# A minibinder for a Hyphomicrobiales response regulatory domain

The target is a response regulatory domain-containing protein from Hyphomicrobiales.

Target sequence: MESVTILLAEDETLLLLDFEDALKEAGFMVLAVTSGKKAVEHLKAAESSIAGIVTDIRFAESPSGWDVTRIAREIDPEMPVVYISGDSAPDWASQGVPKSIMIEKPFVMSQMIVAISQLLNDRRAGAAALE

Starting binder: NPNNTKEDKEARKELKKRIKKIMKVFYEEVKKHPDKFSKEDIRIVENLGSAALDAVDNGESPSTIRRAKRILLDKVMEIVLKQ

Co-folded model of the target and the binder:
Amino acid sequence: MESVTILLAEDETLLLLDFEDALKEAGFMVLAVTSGKKAVEHLKAAESSIAGIVTDIRFAESPSGWDVTRIAREIDPEMPVVYISGDSAPDWASQGVPKSIMIEKPFVMSQMIVAISQLLNDRRAGAAALE
Amino acid sequence: NPNNTKEDKEARKELKKRIKKIMKVFYEEVKKHPDKFSKEDIRIVENLGSAALDAVDNGESPSTIRRAKRILLDKVMEIVLKQ
Repeated sequence: MESVTILLAEDETLLLLDFEDALKEAGFMVLAVTSGKKAVEHLKAAESSIAGIVTDIRFAESPSGWDVTRIAREIDPEMPVVYISGDSAPDWASQGVPKSIMIEKPFVMSQMIVAISQLLNDRRAGAAALE
Repeated sequence: NPNNTKEDKEARKELKKRIKKIMKVFYEEVKKHPDKFSKEDIRIVENLGSAALDAVDNGESPSTIRRAKRILLDKVMEIVLKQ
């Protein structure tokens, strides 16, 4: 309830550690993985509590970040999604899930924190508006 | 000011694991690409890693250890990822 868990998928381990530090310093719990396959395993776990996803798009093997987030939205149609990309901005319009945010590398770490926080807040605000 | 609270001891254990993970990744990269890394680069990273681990073993505050870990991680990323 007080802290939420972000699934973080990045195949470069040093970047994974750096991004994880930033998310933890911002107050999130983090499930950090180096592949799309491991990301999907966490999403499909019966007791999954993932509140949002920050993912790179390209991994060495399938599933890609596009695939991971589509699976996440099958499980939770409102799942907050932030993509981090070096070269996939043109593909985002056709391949990205609706209401996601794309951040292009290079970026400042606060961009990632603001993006995922904004999507979480928007979801929360939408839920509160119904009553 | 309690440097030895239960929370501080758990934080040090976690920081130690992360410092060791950074060093493991560094050594794996050196093994994969031995000509990419100078002896001086390796020496600098080893000194930073040793200093961070010593801070853990000496019971330094978690904030001090996080700073040492940040310096280590930044240097490893510079050497490994920056071309």

All structures and binding effects described here were predicted by computation, and none was measured.

## Contacts from target T13 to D18

The first mutant carried K21Y and I22M in binder helix 1, where K21 rested against target T13 and I22 grazed target L17. The pair was expected to weaken binding greatly relative to the template, meaning the best design so far. No reliable pose emerged, so the new contacts were unknown.

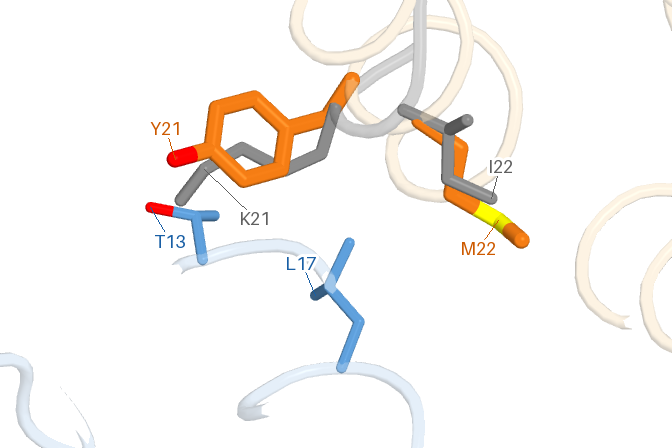
K21Y and I22M near target T13 and L17, with old side chains gray, new ones orange and target residues blue. The close-ups each come from a single predicted structure, whose polar contacts are dashed; the description keeps to bonds found in a majority of the models.

In helix 3, M77F and L81F replaced a methionine lying against target L14 and D18 and a leucine against target L14 and L15. The predicted effect on binding was severely detrimental. The complex could not be modelled with confidence; two rigid rings may have been too bulky here.

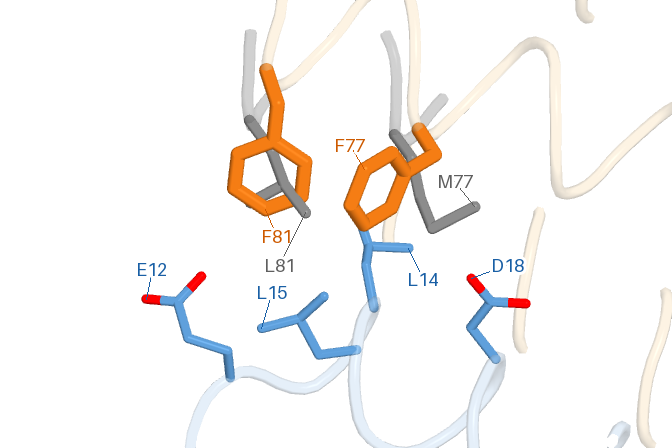
M77F and L81F with target E12, L14, L15 and D18.

Next came D74Q, at a position without a stable target contact, and M77I, at the same methionine. There was reason to expect stronger binding, and this mutant became the template. Q74 hydrogen-bonded to target D18, while I77 kept the D18 contact but left L14. Binder R18 gained packing on target L17, and R70 lost its salt bridge to target D21. Exchanging an acid for a hydrogen-bond donor plausibly suited this acidic surface, although neither replacement was tested alone.

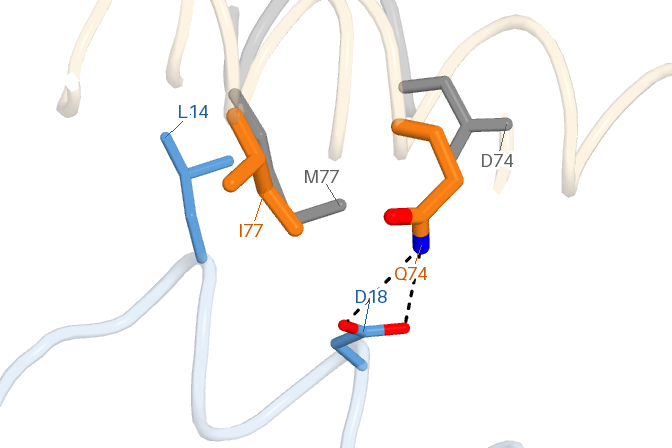
D74Q and M77I with target L14 and D18.

## The acidic patch and the neighboring leucines

R18E and V80L followed. Binder R18 formed salt bridges with target E20 and D21, packed against target L17 and hydrogen-bonded to its backbone; V80 touched target L14. The modelled outcome was a greatly destabilized complex, with no dependable pose. A glutamate facing two target acids would probably be repelled.

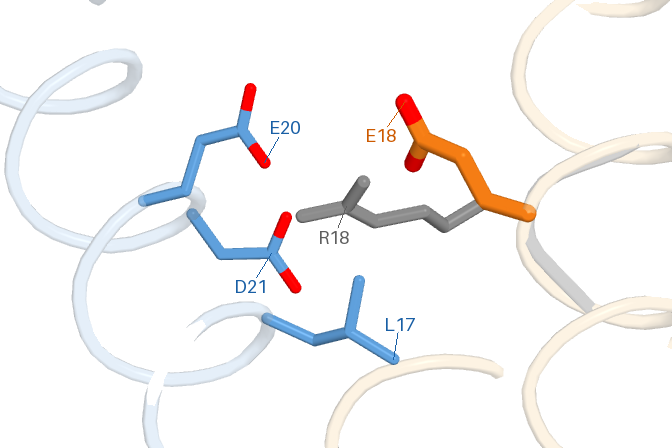
R18E, overlaid on the template's pose, with target L17, E20 and D21.

Q74L and L81F changed the hydrogen-bond partner of target D18 and a leucine that now touched target E12, L14 and L15. The predictions made this a loss for binding. F81 retained those neighbors, but L74 only brushed D18. Leucine's side chain cannot donate a hydrogen bond, which may account for part of the loss.

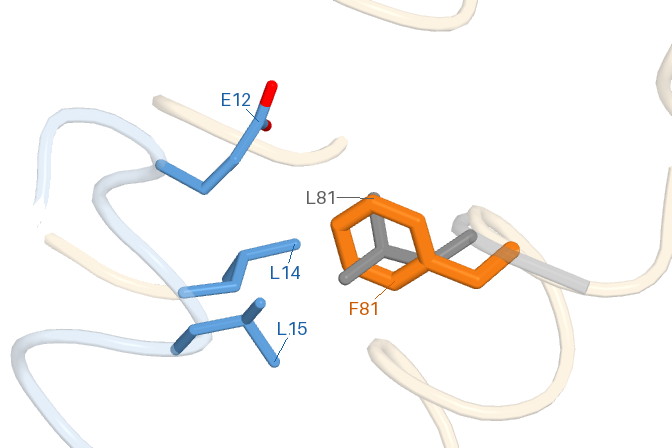
L81F with target E12, L14 and L15.

R18F and R70Y removed two arginines, the first tied to target L17, E20 and D21, the second just reaching target D18. The pair was expected to weaken binding sharply. F18 lay against target L17 and D21 without the hydrogen bond or salt bridges, and Y70 found no lasting partner. A new salt bridge from binder R66 to target E25 apparently could not compensate.

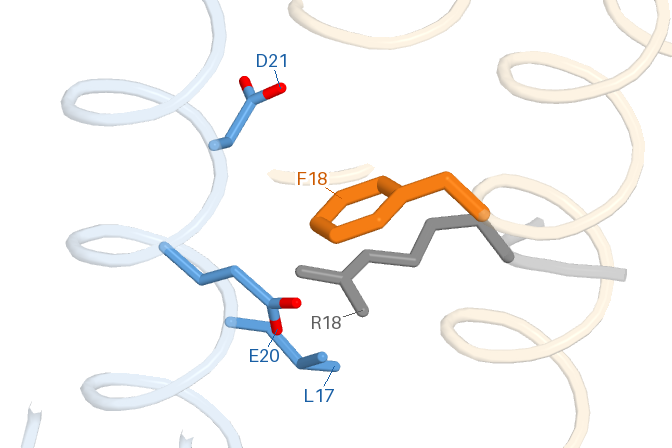
R18F with target L17, E20 and D21.

R18G and L81Q altered the same R18 and the leucine beside target E12, L14 and L15. The computed effect on binding was highly detrimental, and no trustworthy pose was found. Glycine has no side chain to reach the acids and tends to loosen helices, while glutamine probably suited the target leucines poorly.

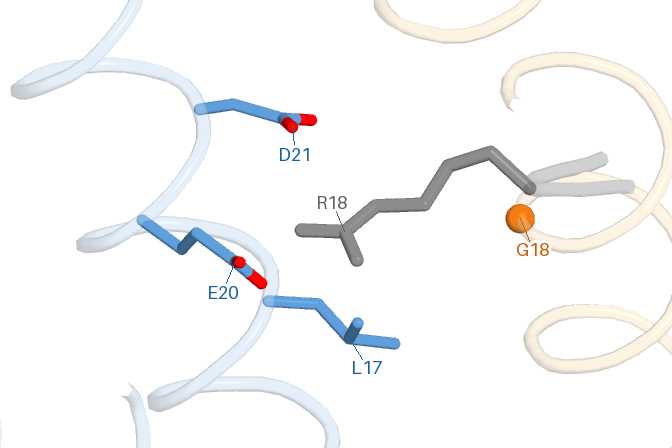
R18G with target L17, E20 and D21.

K21L and V80M replaced a lysine skimming target T13 and L17 and the valine on target L14. There was reason to expect weaker binding. L21 packed against T13 and M80 against L14, and binder I22 and L73 gained nonpolar contacts. However, V76 left L14, and binder R18 lost its backbone hydrogen bond and its salt bridge to target D21. The added packing seemed to come at the expense of polar contacts.

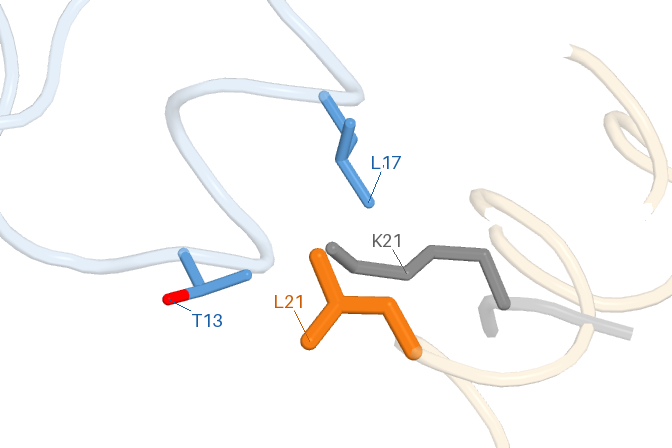
K21L with target T13 and L17.

V25N, at a valine touching target L14, was combined with R70Y, at the arginine grazing target D18. The predicted outcome was a much less stable complex. N25 still met L14, Y70 again had no stable partner, and binder R18 stopped packing on target L17. A polar amide against leucine may have been costly, but the tyrosine could also have been responsible.

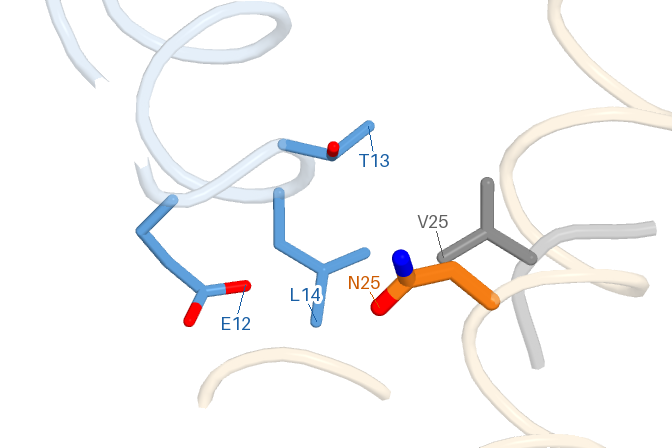
V25N with target E12, T13 and L14.

## The rim and the patch around target L14

R70H and L72M changed that lightly engaged arginine and a leucine with no persistent target contact. Going by the predictions, this was a gain for binding, and the mutant became the template. H70 still only grazed target D18, and M72 made no steady contact, so the contacts did not explain the gain.

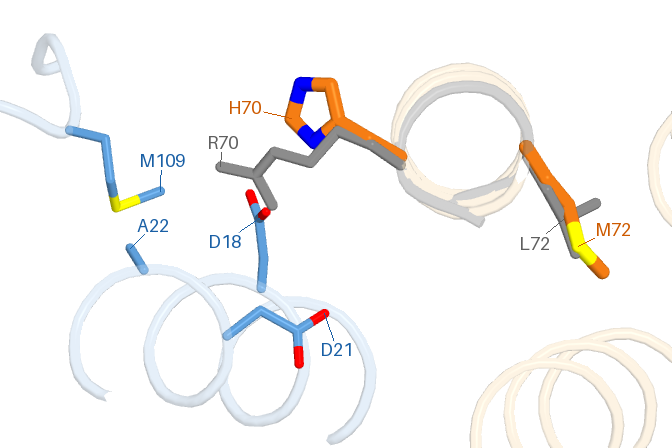
R70H and L72M with target D18, D21, A22 and M109.

S63A replaced a serine without a regular target partner, and L81Q a leucine now resting on target E12 and L15. The pair was expected to weaken binding greatly. A63 made no lasting contact, and Q81 barely reached L15. Lost nonpolar packing at position 81 was the likelier cause.

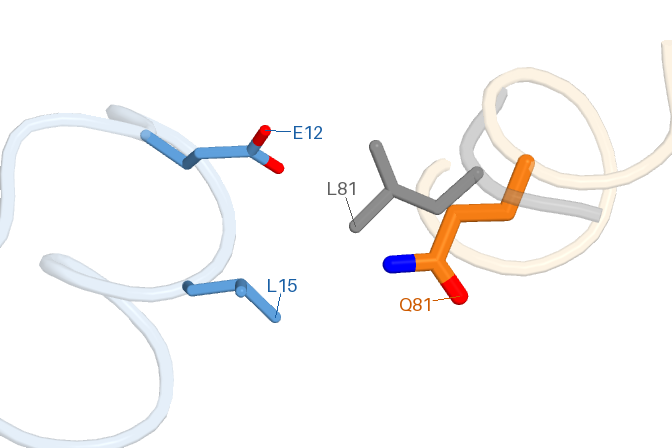
L81Q with target E12 and L15.

K31A, at a lysine with no stable target contact, came with V80T, at the valine on target L14. The predicted effect on binding was roughly neutral, and the template was retained. A31 remained unengaged and T80 kept the L14 contact, probably because threonine has nearly the size and branched shape of valine.

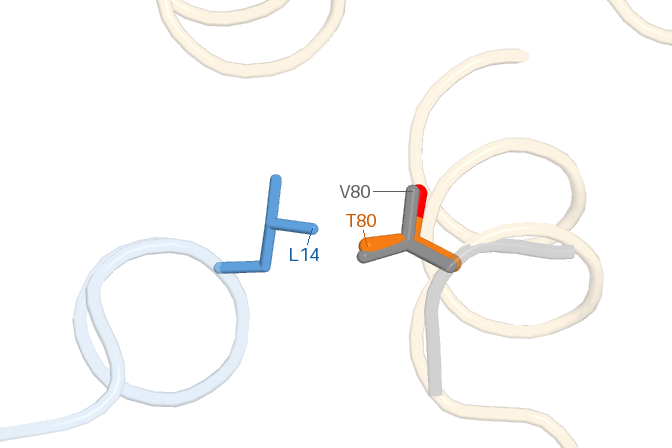
V80T with target L14.

P2N changed a loop proline with no steady target partner, and V25A a valine now touching target T13 and L14. There was reason to expect weaker binding. N2 stayed unengaged, and A25 kept L14 but lost T13, although binder I77 gained contact with L14. Alanine was perhaps too small to fill the site.

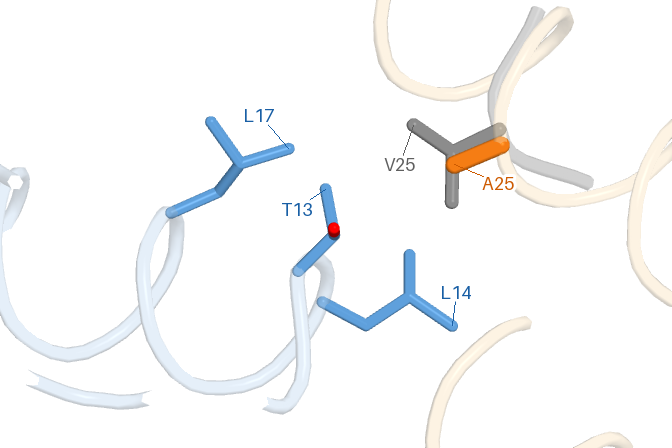
V25A with target T13, L14 and L17.

R66T and I77L replaced an arginine brushing target E25 and the isoleucine against target D18. The modelled outcome was a strongly destabilized complex. T66 had no stable contact, while L77 touched both target L14 and D18. The contacts did not explain so large a loss, though removing a positive charge near an acidic surface may have contributed.

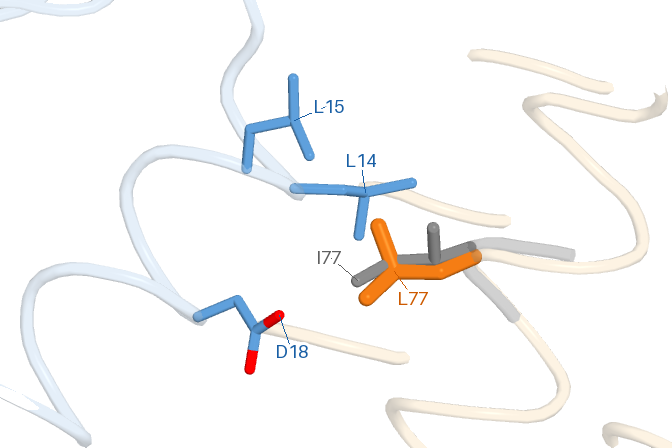
R66T's companion replacement, I77L, with target L14, L15 and D18.

K21L was then paired with V76F; K21 now lay against target L17, and V76 against target L14. In the predictions, this was a major loss for binding. No reliable pose emerged. The ring may have crowded L14, but K21L had also appeared in an earlier mutant predicted to bind less well.

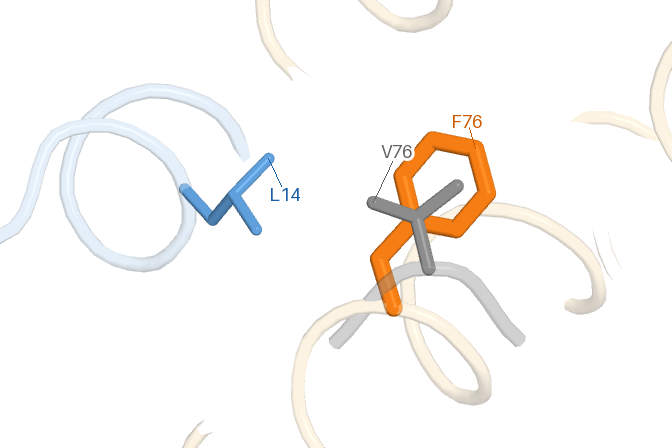
V76F with target L14.

## Contacts along target E12 to D21

I22R and L81I changed an isoleucine grazing target L17 and the leucine on target E12 and L15. The pair was expected to weaken binding severely. The binder shifted: R22 packed against target L17 and formed a salt bridge with target D18, while I81 moved to target K105 and P106. Binder R18 lost its contacts with target L17 and E20, suggesting that the new salt bridge came at the cost of a better arrangement.

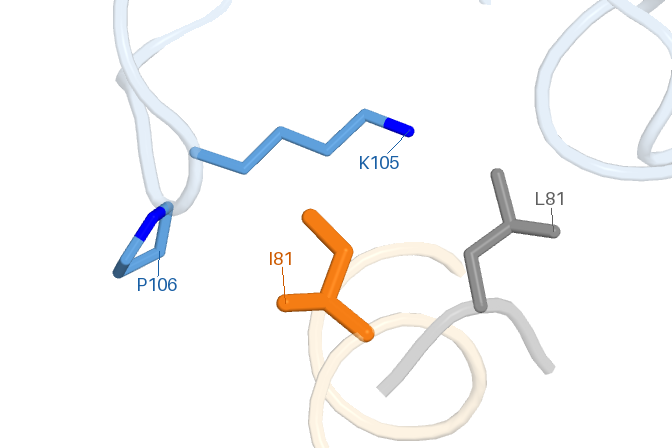
L81I with target K105 and P106, showing the old binder overlaid on the new pose.

R18Q and K69Y replaced the arginine engaging target L17, E20 and D21 and a lysine salt-bridged to target D21. The computed effect on binding was very detrimental, with no credible pose. Both new residues were neutral, so the binder presumably lost much of its attraction to these acids.

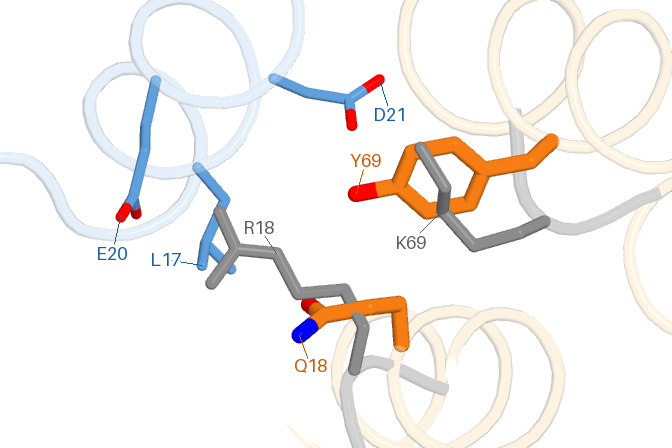
R18Q and K69Y with target L17, E20 and D21.

K69E and I77K changed that lysine and the isoleucine against target D18. There was reason to expect far weaker binding. K77 formed a salt bridge with target D18, but E69 placed a negative charge close to target D21. That repulsion, or the cost of partly burying a lysine, probably outweighed the new pairing.

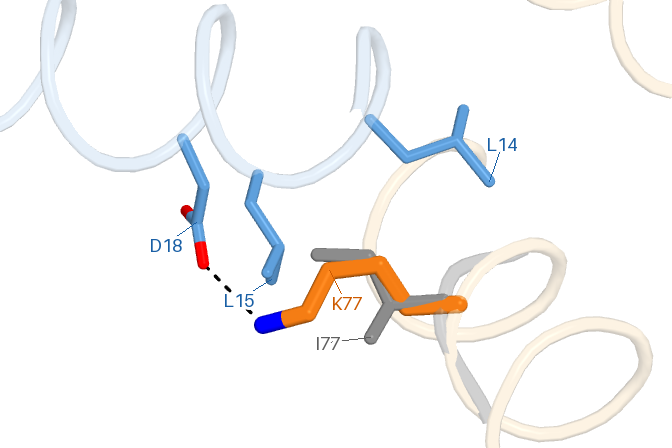
I77K with target L14, L15 and D18.

## The whole interface

The best design carried R70H, L72M, D74Q and M77I. It was predicted to bind better than the starting design, with a confidently modelled interface.

Final binder: NPNNTKEDKEARKELKKRIKKIMKVFYEEVKKHPDKFSKEDIRIVENLGSAALDAVDNGESPSTIRRAKHIMLQKVIEIVLKQ

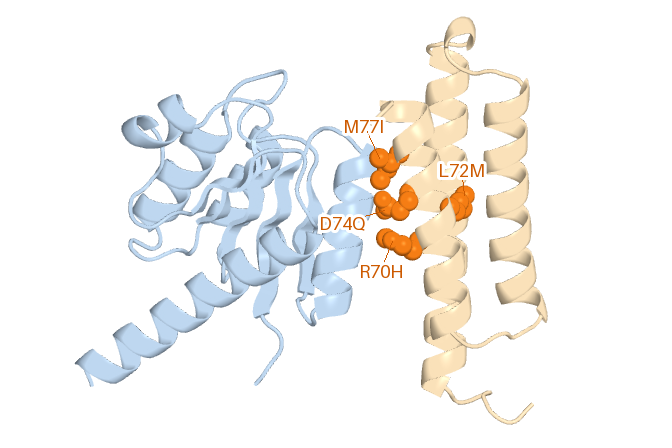
The final complex, with the target pale blue, the binder pale orange and side chains that differ from the start as orange spheres.

Because replacements always came in pairs, preferences at single positions remain inferences. Against the target's acids, the predictions favored positive charge and hydrogen-bond donors: binder R18 for target E20, D21 and the L17 backbone, K69 for target D21, and Q74 for target D18, with L73 and I77 packed alongside. Every mutant that replaced R18 or K69 fared far worse.

Around target T13, L14 and L15, the predictions favored modest aliphatic side chains: valine at binder positions 25, 76 and 80, with threonine tolerated at 80, and leucine at 81. They argued against new aromatic rings at these contacts, polar amides at 25 or 81, acids facing target E20 or D21, and extra contacts gained by disturbing binder R18.